# Side-chain swaps in a minibinder against a DUF1398 protein

The target is a DUF1398 domain-containing protein from leotiomyceta.

Target sequence: MTLTPIQQVFAQVHSPTSLTFPETIALLLNLGVTRYHVDYISRTTTTYTPRPASKSAADSTSPSAATSTGQTPIATEQMAMPAPAVNPDTSWDAAALARAIRRVQGRQTVYAEFVRECVDAGVAGYIACLVGKRVLYYGLNGDVHVEWFPGAEPMGHK

Starting binder: MDAFFERLSPYDQARLEQRAQILAQAAFEEPETDEEAVRQAERFLDQAGLLDGKLDPPEGRAAFIRRVLAALERLRRQ

Computed backbone of the complex, before any changes:
């Protein structure tokens, strides 16, 4: 009945009052989410939340610690997300994708417009890696673009 | 009654409350103390400038933390 905290975050992402990307990342990290996957083909968002490190895995020689409730060490939560229909004939357009990313980061678009621009650029989905501080955009045919979070791109030092 | 909060537009007040509520729900589910909730709120503010930087001044940061703690208190009463 009531939306979960993760569902509330994504409901706000899709709303006209839209969360910014840094706000979304910060909220998801505080909820324990380390990764999420948006797939425009299946029209789903899936979050990945490592279960808290407890003594169970380290203290137990029994394999049941990881499966005692049918749960895995990494919890998933999947929810529907709106997306336009993906046209399989759309070519990958790296320049259009880069423009879409800058537009949403500059608040010229809301998330729904960003999704449409990505689909038109040939994006089939993306994986946001919150600990690794980058987004992996992928196309239908194996094209990939790695977009680092602002300020996270390696400099070859540290 | 928070003077900084009252100066925000109704739109920004709603955005601040929603963000505080979401964070309080996470804090309520995870942290054992208000101090842990405050640390989560401060980490959030450091990672993400809220309301397009309107909460970057110390008064704004303090106002947000007070809203988080108020939301957490309401959740505890339920």
């Amino acid at each position: 009945m009531t939306l979960t905290p993760i569902q509330q975050v994504f409901a706000q992402v899709h709303s006209p009052t839209s969360l910014t990307f840094p706000e979304t990342i910060a909220l998801l990290l505080n909820l324990g989410v380390t990764r999420y996957h948006v797939d425009y083909i299946s029209r789903t968002t899936t979050t990945y939340t490592p279960r808290p490190a407890s003594k169970s895995a380290a203290d137990s020689t029994s394999p049941s610690a990881a499966t005692s409730t049918g749960q895995t060490p990494i919890a998933t939560e999947q929810m529907a997300m709106p997306a336009p229909a993906v046209n399989p004939d759309t070519s990958w357009d790296a320049a259009a994708l880069a423009r879409a990313i800058r537009r949403v980061q500059g608040r010229q678009t809301v998330y729904a417009e960003f999704v449409r621009e990505c689909v038109d650029a040939g994006v089939a989905g993306y994986i946001a890696c919150l600990v690794g501080k980058r987004v992996l955009y992928y196309g239908l045919n194996g094209d990939v673009h790695v977009e680092w979070f602002p300020g996270a791109e390696p400099m070859g030092h540290k | 009654m928070d003077a900084f909060f009252e100066r925000l537009s109704p739109y920004d007040q709603a955005r601040l409350e929603q963000r505080a509520q979401i964070l309080a729900q996470a804090a309520f589910e995870e942290p054992e103390t208000d101090e842990e909730a405050v640390r989560q709120a401060e980490r959030f503010l450091d990672q993400a400038g809220l309301l397009d930087g309107k909460l970057d001044p110390p008064e704004g940061r303090a106002a947000f933390i007070r809203r988080v703690l108020a939301a957490l208190e309401r959740l505890r009463r339920q």

Every structure and binding effect here is a computed best guess, not a measurement.

## Trial 1

What happens to binding strength when the starting binder takes L to Q at position 23 and A to K at position 48?

Predicted binding weakens, so the starting design remains the incumbent. Binder L23, in helix 2, rests against target N30, while A48, in the loop after helix 3, meets target P22 and E23. The variant cannot be placed confidently on the target. Both swaps make nonpolar contact residues polar, and either could be responsible.

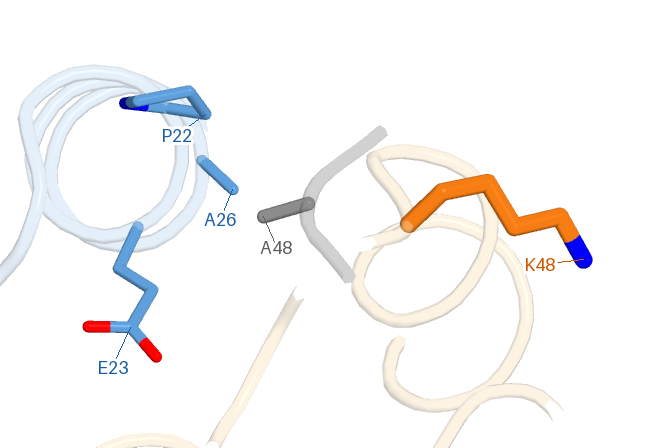
A to K at position 48, overlaid on the earlier pose, with the old side chain gray, the new one orange and target P22, E23 and A26 blue. The close-ups each come from a single predicted structure, whose polar contacts are dashed; some don't hold up in repeat predictions, and the text doesn't count them.

## Trial 2

You need a binder at least as good as the incumbent. Does R to I at position 19 with Q to R at position 47 clear that bar?

No, it is predicted to fall short. Binder R19, in helix 2, lies against target L19 and forms a salt bridge with target E23; binder Q47, in helix 3, only grazes the target. Isoleucine cannot keep that bridge, but with paired swaps and no reliable pose, the cause stays open.

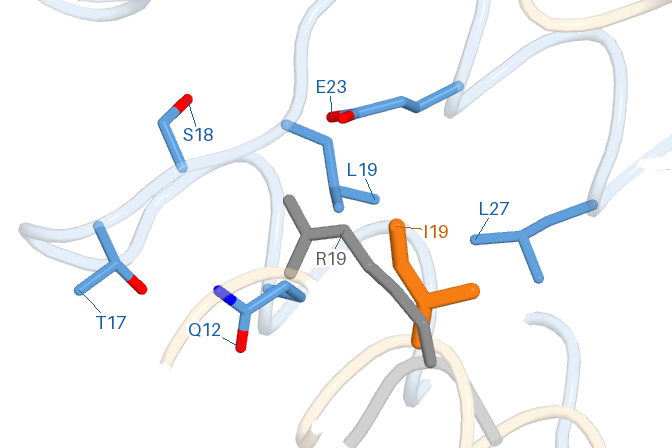
R to I at position 19, near target L19, E23 and L27.

## Trial 3

True or false: Y to M at position 11 changes binding very little?

True, as modelled, and the incumbent stays. At this helix 2 position, methionine leans on target T17 as tyrosine does, although binder A48 loses touch with target P22. The contact with T17 apparently does not need an aromatic ring.

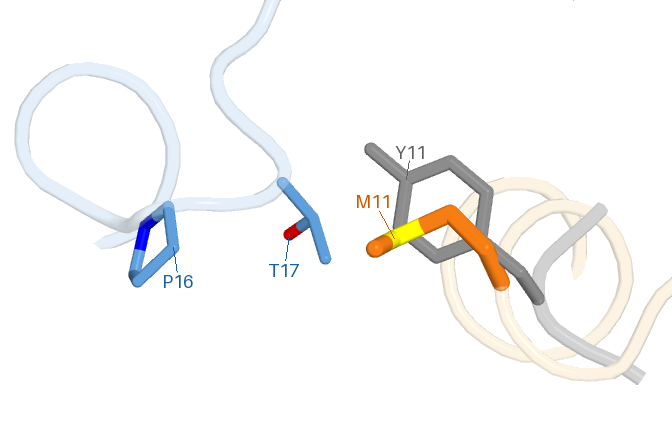
Y to M at position 11, beside target P16 and T17.

## Trial 4

How does Q to N at position 25 affect binding strength?

Predicted binding increases, and the variant becomes the incumbent. The shorter amide, in helix 2, keeps the hydrogen bond to target Q8 and now also nestles against it. Elsewhere, binder Q18 gains a hydrogen bond to target T17, and binder L51 a backbone hydrogen bond to target E23.

There are costs: binder L23, A26 and F44 give up some packing, and binder R15 approaches the like charge of target R107. The shorter side chain may let the binder settle into a better overall fit.

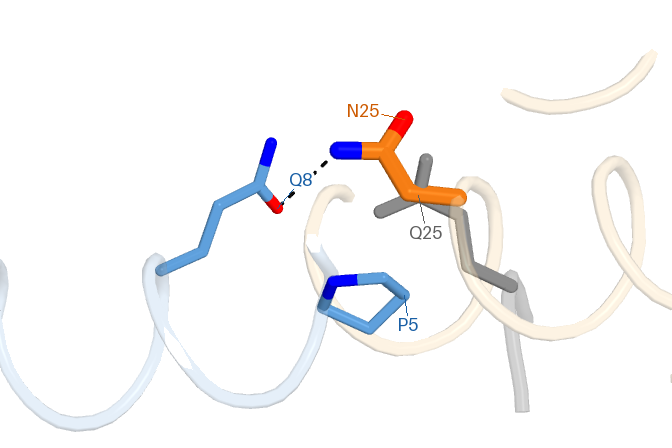
Q to N at position 25, with target P5 and Q8.

## Trial 5

Does R to H at position 15 with Q to L at position 18 at least match the incumbent?

No, its predicted binding falls far short, and no dependable pose emerges. In the incumbent's helix 2, R15 touches target T17, and Q18 hydrogen-bonds to target Q12 and T17. Leucine's side chain cannot form those bonds, and histidine lacks arginine's reach and most of its charge. Their effects cannot be separated here.

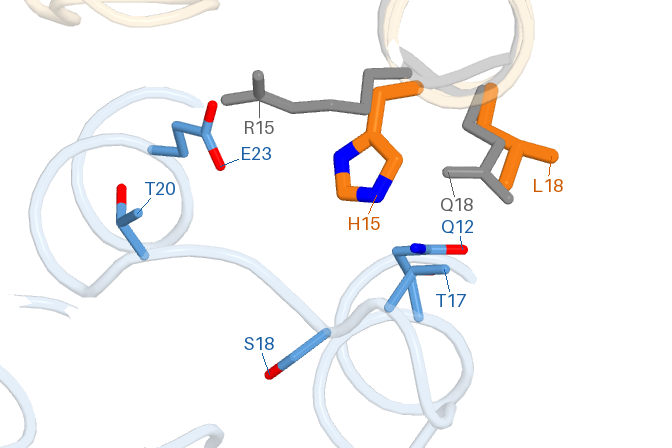
R to H at position 15 and Q to L at position 18, near target Q12, T17 and E23.

## Trial 6

True or false: R to V at position 19 with Q to R at position 47 leaves binding much the same?

False; modelled binding deteriorates sharply. Binder R19 meets target L19 and pairs with E23, while binder Q47 now rests on target A26. The variant has no trustworthy placement. Valine, like isoleucine, branches near the backbone and is not ideal in a helix, but both swaps come with R47, which could equally be the problem.

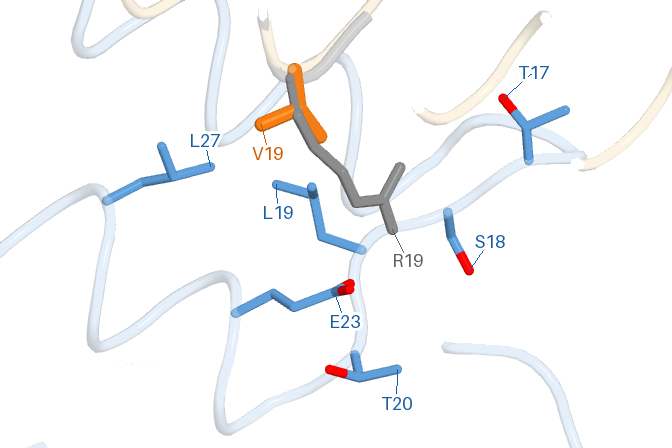
R to V at position 19, overlaid on the earlier pose near target L19, E23 and L27.

## Trial 7

What is the impact of Y to R at position 11 on binding strength?

Predicted binding is essentially unaffected, and the swap is not kept. Tyrosine's packing against target T17 gives way to an arginine with no lasting contact. Around target E23, binder F44 and A48 gain contacts while L50 and L51 lose theirs, so the changes may cancel.

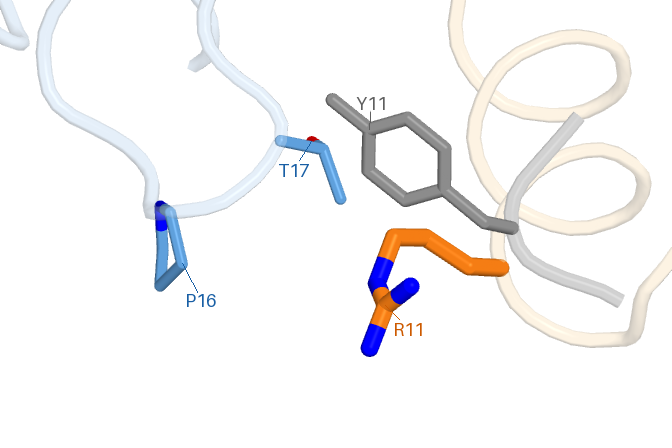
Y to R at position 11, beside target P16 and T17.

## Trial 8

Is a binder with I to Y at position 22 at least as good as the incumbent?

No, it is expected to bind far more weakly. Binder I22 projects from helix 2 among target Q8, V9, Q12 and L27, and with tyrosine no convincing complex forms. The likely reason is that a large ring with a polar tip fits poorly into a partly hydrophobic site suited to isoleucine.

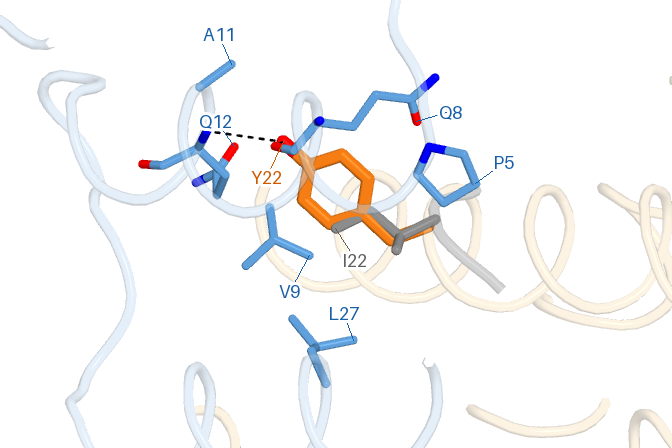
I to Y at position 22, among target Q8, V9, Q12 and L27.

## Trial 9

True or false: Q to L at position 18 with R to K at position 19 makes little difference to binding?

False; computed binding is much worse, and the pose becomes uncertain. Leucine forfeits binder Q18's hydrogen bonds to target Q12 and T17. Lysine keeps the charge that pairs binder R19 with target E23, so that charge is evidently insufficient in this combination.

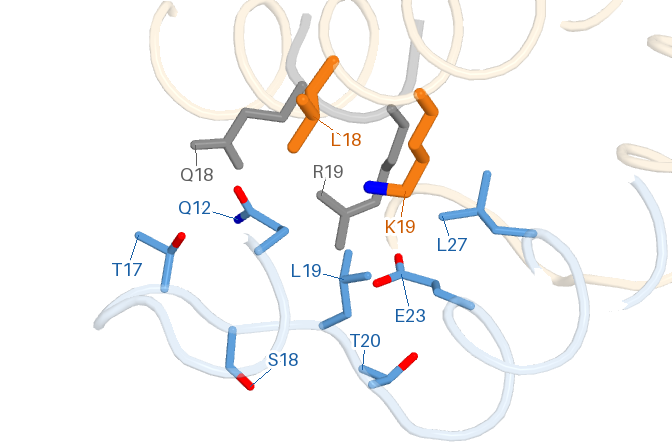
Q to L at position 18 and R to K at position 19, near target Q12, T17, L19 and E23.

## Trial 10

What does K to V at position 54 do to binding strength?

Predicted binding increases, and the swap joins the incumbent. Neither residue makes steady contact with the target from this loop position. Binder F44 and A48 take over from L50 and L51 against target E23, and binder I22 loses target Q8. An indirect effect on loop shape is possible, but the contacts do not explain the gain.

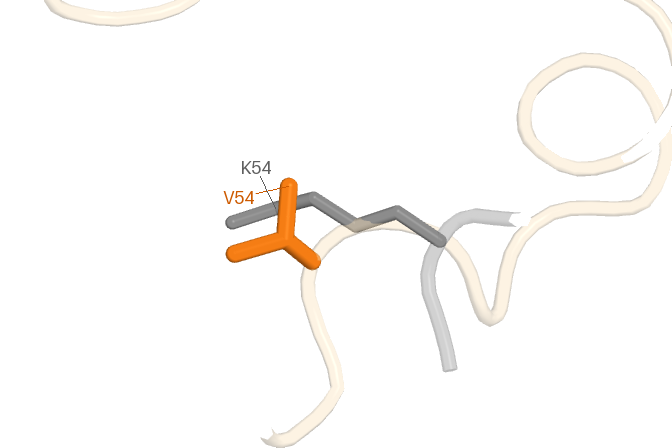
K to V at position 54, with no target residue close enough to draw.

## Trial 11

With the incumbent as the bar, does A to G at position 48 plus L to F at position 51 clear it?

No, it misses by a wide predicted margin. In the binder's loop, A48 sits against target E23 and L51 just brushes it; the variant finds no well-defined placement. Glycine may loosen the loop, or phenylalanine may crowd it.

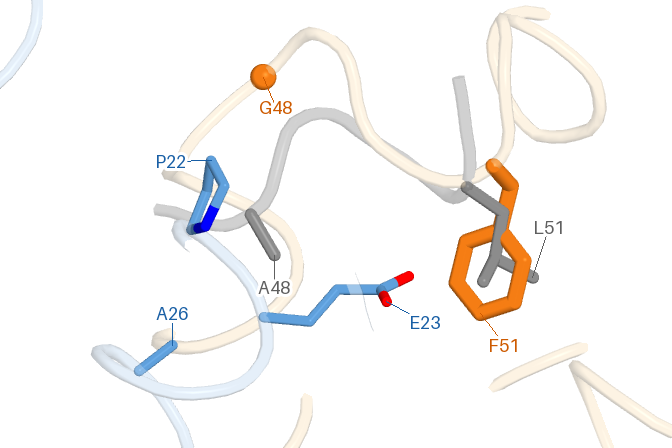
A to G at position 48 and L to F at position 51, overlaid on the earlier pose near target P22, E23 and A26.

## Trial 12

True or false: Q to A at position 18 with R to M at position 19 hardly alters binding?

False; predicted binding improves, and both swaps carry forward. Binder A18 still touches target Q12, without glutamine's hydrogen bonds. Binder M19 gives up arginine's salt bridge and its hydrogen bond to the backbone of target S18, but lies across target L19, E23 and L27.

Binder R15 now supplies the salt bridge to E23, and binder Y11 gains a hydrogen bond to the backbone of target T17. Methionine plausibly suits the target's leucines while a neighbour handles the charge, though neither swap can be credited alone.

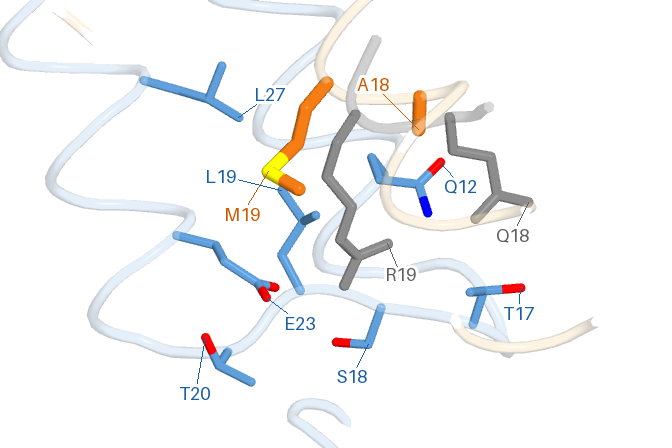
Q to A at position 18 and R to M at position 19, near target Q12, L19, E23 and L27.

## Trial 13

How does binding strength respond to N to I at position 25?

It is predicted to decrease. Binder N25 touches and hydrogen-bonds to target Q8, whereas I25 meets target P150 in a different pose. Losing the amide may remove an anchor that holds helix 2 in place.

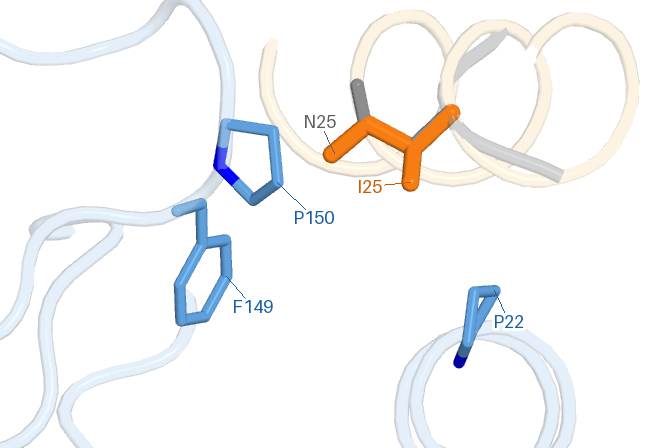
N to I at position 25, with the old binder overlaid on the new pose near target P22, F149 and P150.

## Trial 14

Does A to H at position 18 with F to L at position 44 measure up to the incumbent?

No, its modelled binding is far weaker. Binder H18 keeps the contact with target Q12 and adds a hydrogen bond to it. In helix 3, binder F44 spans target A26, L27 and N30, but leucine no longer reaches N30. Reduced coverage or histidine's bulk could be the cost; an added hydrogen bond guarantees nothing.

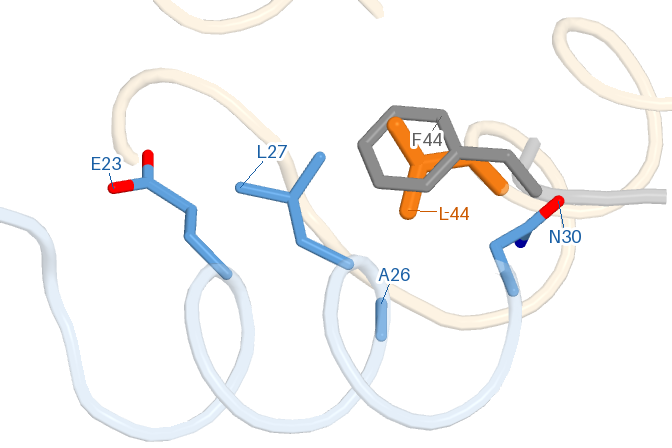
F to L at position 44, facing target A26, L27 and N30.

## Trial 15

True or false: M to L at position 19 with E to F at position 29 leaves binding nearly unchanged?

False; expected binding drops steeply. Leucine meets the same target residues as methionine: L19, E23 and L27. In helix 2, binder F29 keeps glutamate's contact with target P5 and adds target T2, while binder F44 loses target N30. These modest changes do not account for so large a drop.

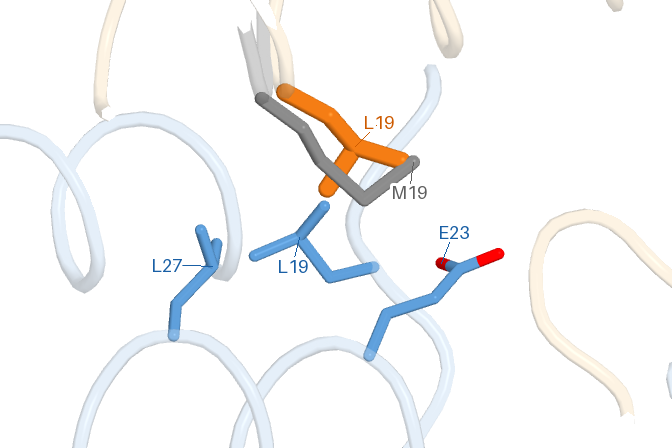
M to L at position 19, facing target L19, E23 and L27.

## Trial 16

What effect does N to E at position 25 have on binding strength?

Predicted binding decreases greatly, and the binder has no assured pose. Binder N25 hydrogen-bonds to target Q8, as does the starting glutamine. Since glutamate is about glutamine's size, its charge or its inability to donate a hydrogen bond is a likelier cause than length alone.

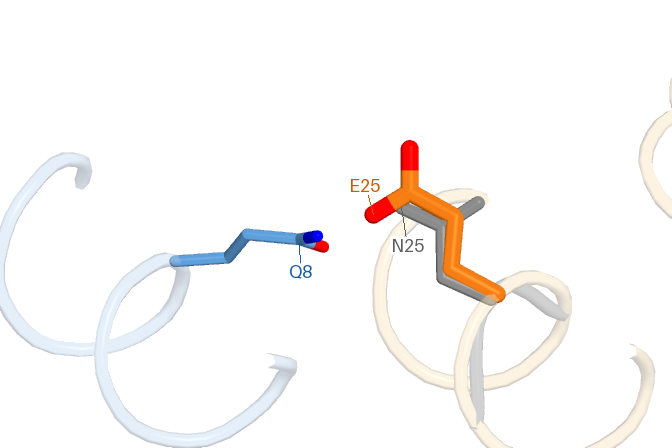
N to E at position 25, overlaid on the earlier pose beside target Q8.

## Trial 17

You need to match the incumbent or better. Does Y to R at position 11 with Q to A at position 40 qualify?

Yes, it is predicted to surpass the incumbent, and replaces it. Binder R11 keeps the hydrogen bond to the backbone of target T17 but loses tyrosine's packing. In helix 3, binder Q40 touches and hydrogen-bonds to target N30, which alanine only skims.

These lost contacts do not explain the gain. The neutral result for R11 in trial 7 points toward A40, but that test uses an earlier design, so the credit is uncertain.

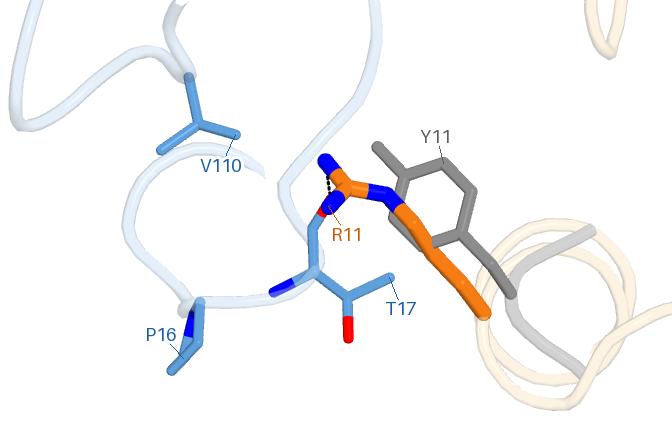
Y to R at position 11, near target P16, T17 and V110.

## Trial 18

True or false: L to F at position 50 has little effect on binding?

False; computed binding deteriorates badly. Binder L50, in the loop, rests on target E23, and phenylalanine keeps that contact while also reaching target A26. The contacts alone show no penalty, though the rigid ring may strain the loop or crowd the target's charged E23.

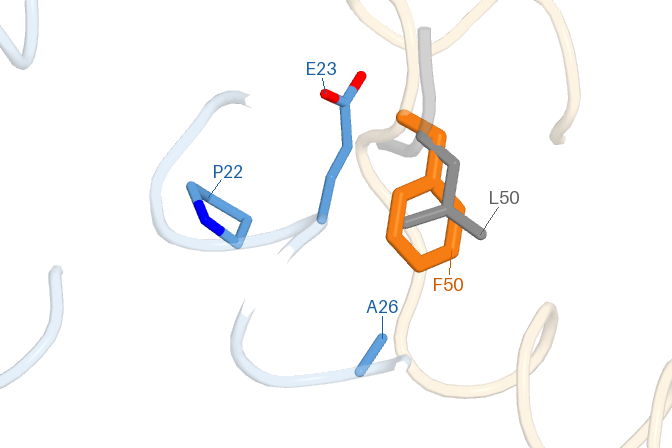
L to F at position 50, near target P22, E23 and A26.

## Trial 19

How do A to F at position 40 and L to S at position 50 together affect binding strength?

Predicted binding decreases, and the incumbent stays. Binder F40 presses on target N30, which alanine scarcely reaches, but S50 loses leucine's hold on target E23. Binder Q47, L51 and D52 gain packing, while binder M19 loses target L27, binder L23 loses target N30, and L51's backbone hydrogen bond disappears. Either swap might shift the interface at the expense of helix 2.

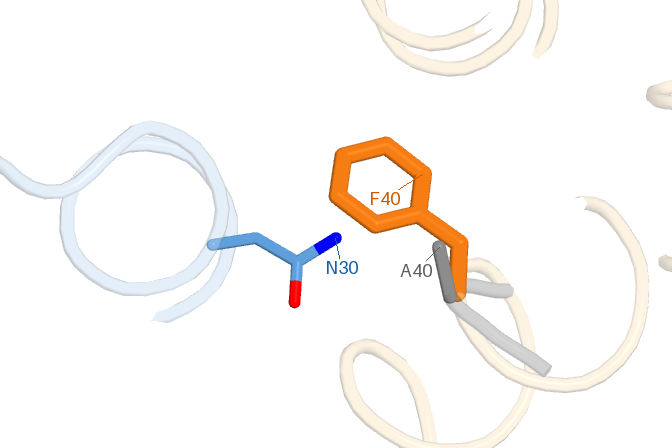
A to F at position 40, beside target N30.

## What this target wants

The best design is the incumbent from trial 17, predicted to bind far better than the start. It carries Y to R at position 11, Q to A at position 18, R to M at position 19, Q to N at position 25, Q to A at position 40 and K to V at position 54.

Final binder: MDAFFERLSPRDQARLEAMAQILANAAFEEPETDEEAVRAAERFLDQAGLLDGVLDPPEGRAAFIRRVLAALERLRRQ

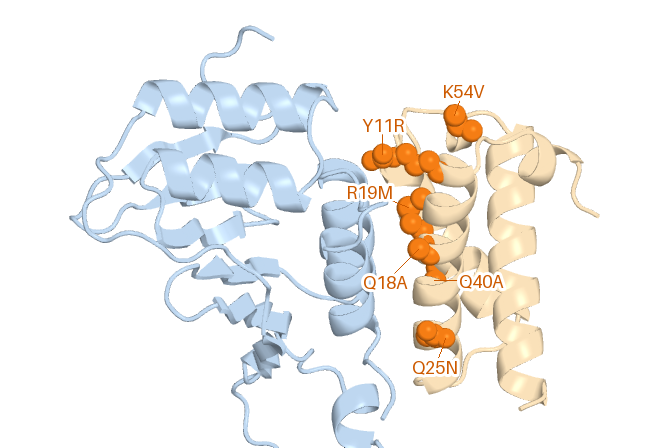
The whole final complex, with the target pale blue, the binder pale orange and side chains that differ from the start as orange spheres.

The predictions favor a binder whose helix 2 carries most of the interface. Its hydrophobic centre is a flexible M19 over target L19, E23 and L27 and a compact I22 against target Q8, V9 and L27, with a small A18 beside target Q12. From helix 3, aromatic F44 covers target A26, L27 and N30. The preferences at positions 18, 19 and 44 rest only on paired swaps.

Around that centre, the predictions favor a short, neutral amide at position 25 for target Q8. The modelled complex also pairs binder R15 with target E23, and binder D52 with target R107. Position 11 tolerates varied side chains, leucine suits position 50, and valine beats lysine at position 54 without steady target contact.

The predictions argue against aromatic rings at positions 22 and 50, and against isoleucine or glutamate at position 25. Less certainly, because each comes with a second swap, they also disfavor leucine at position 18, arginine at position 47, and lysine or glycine at position 48.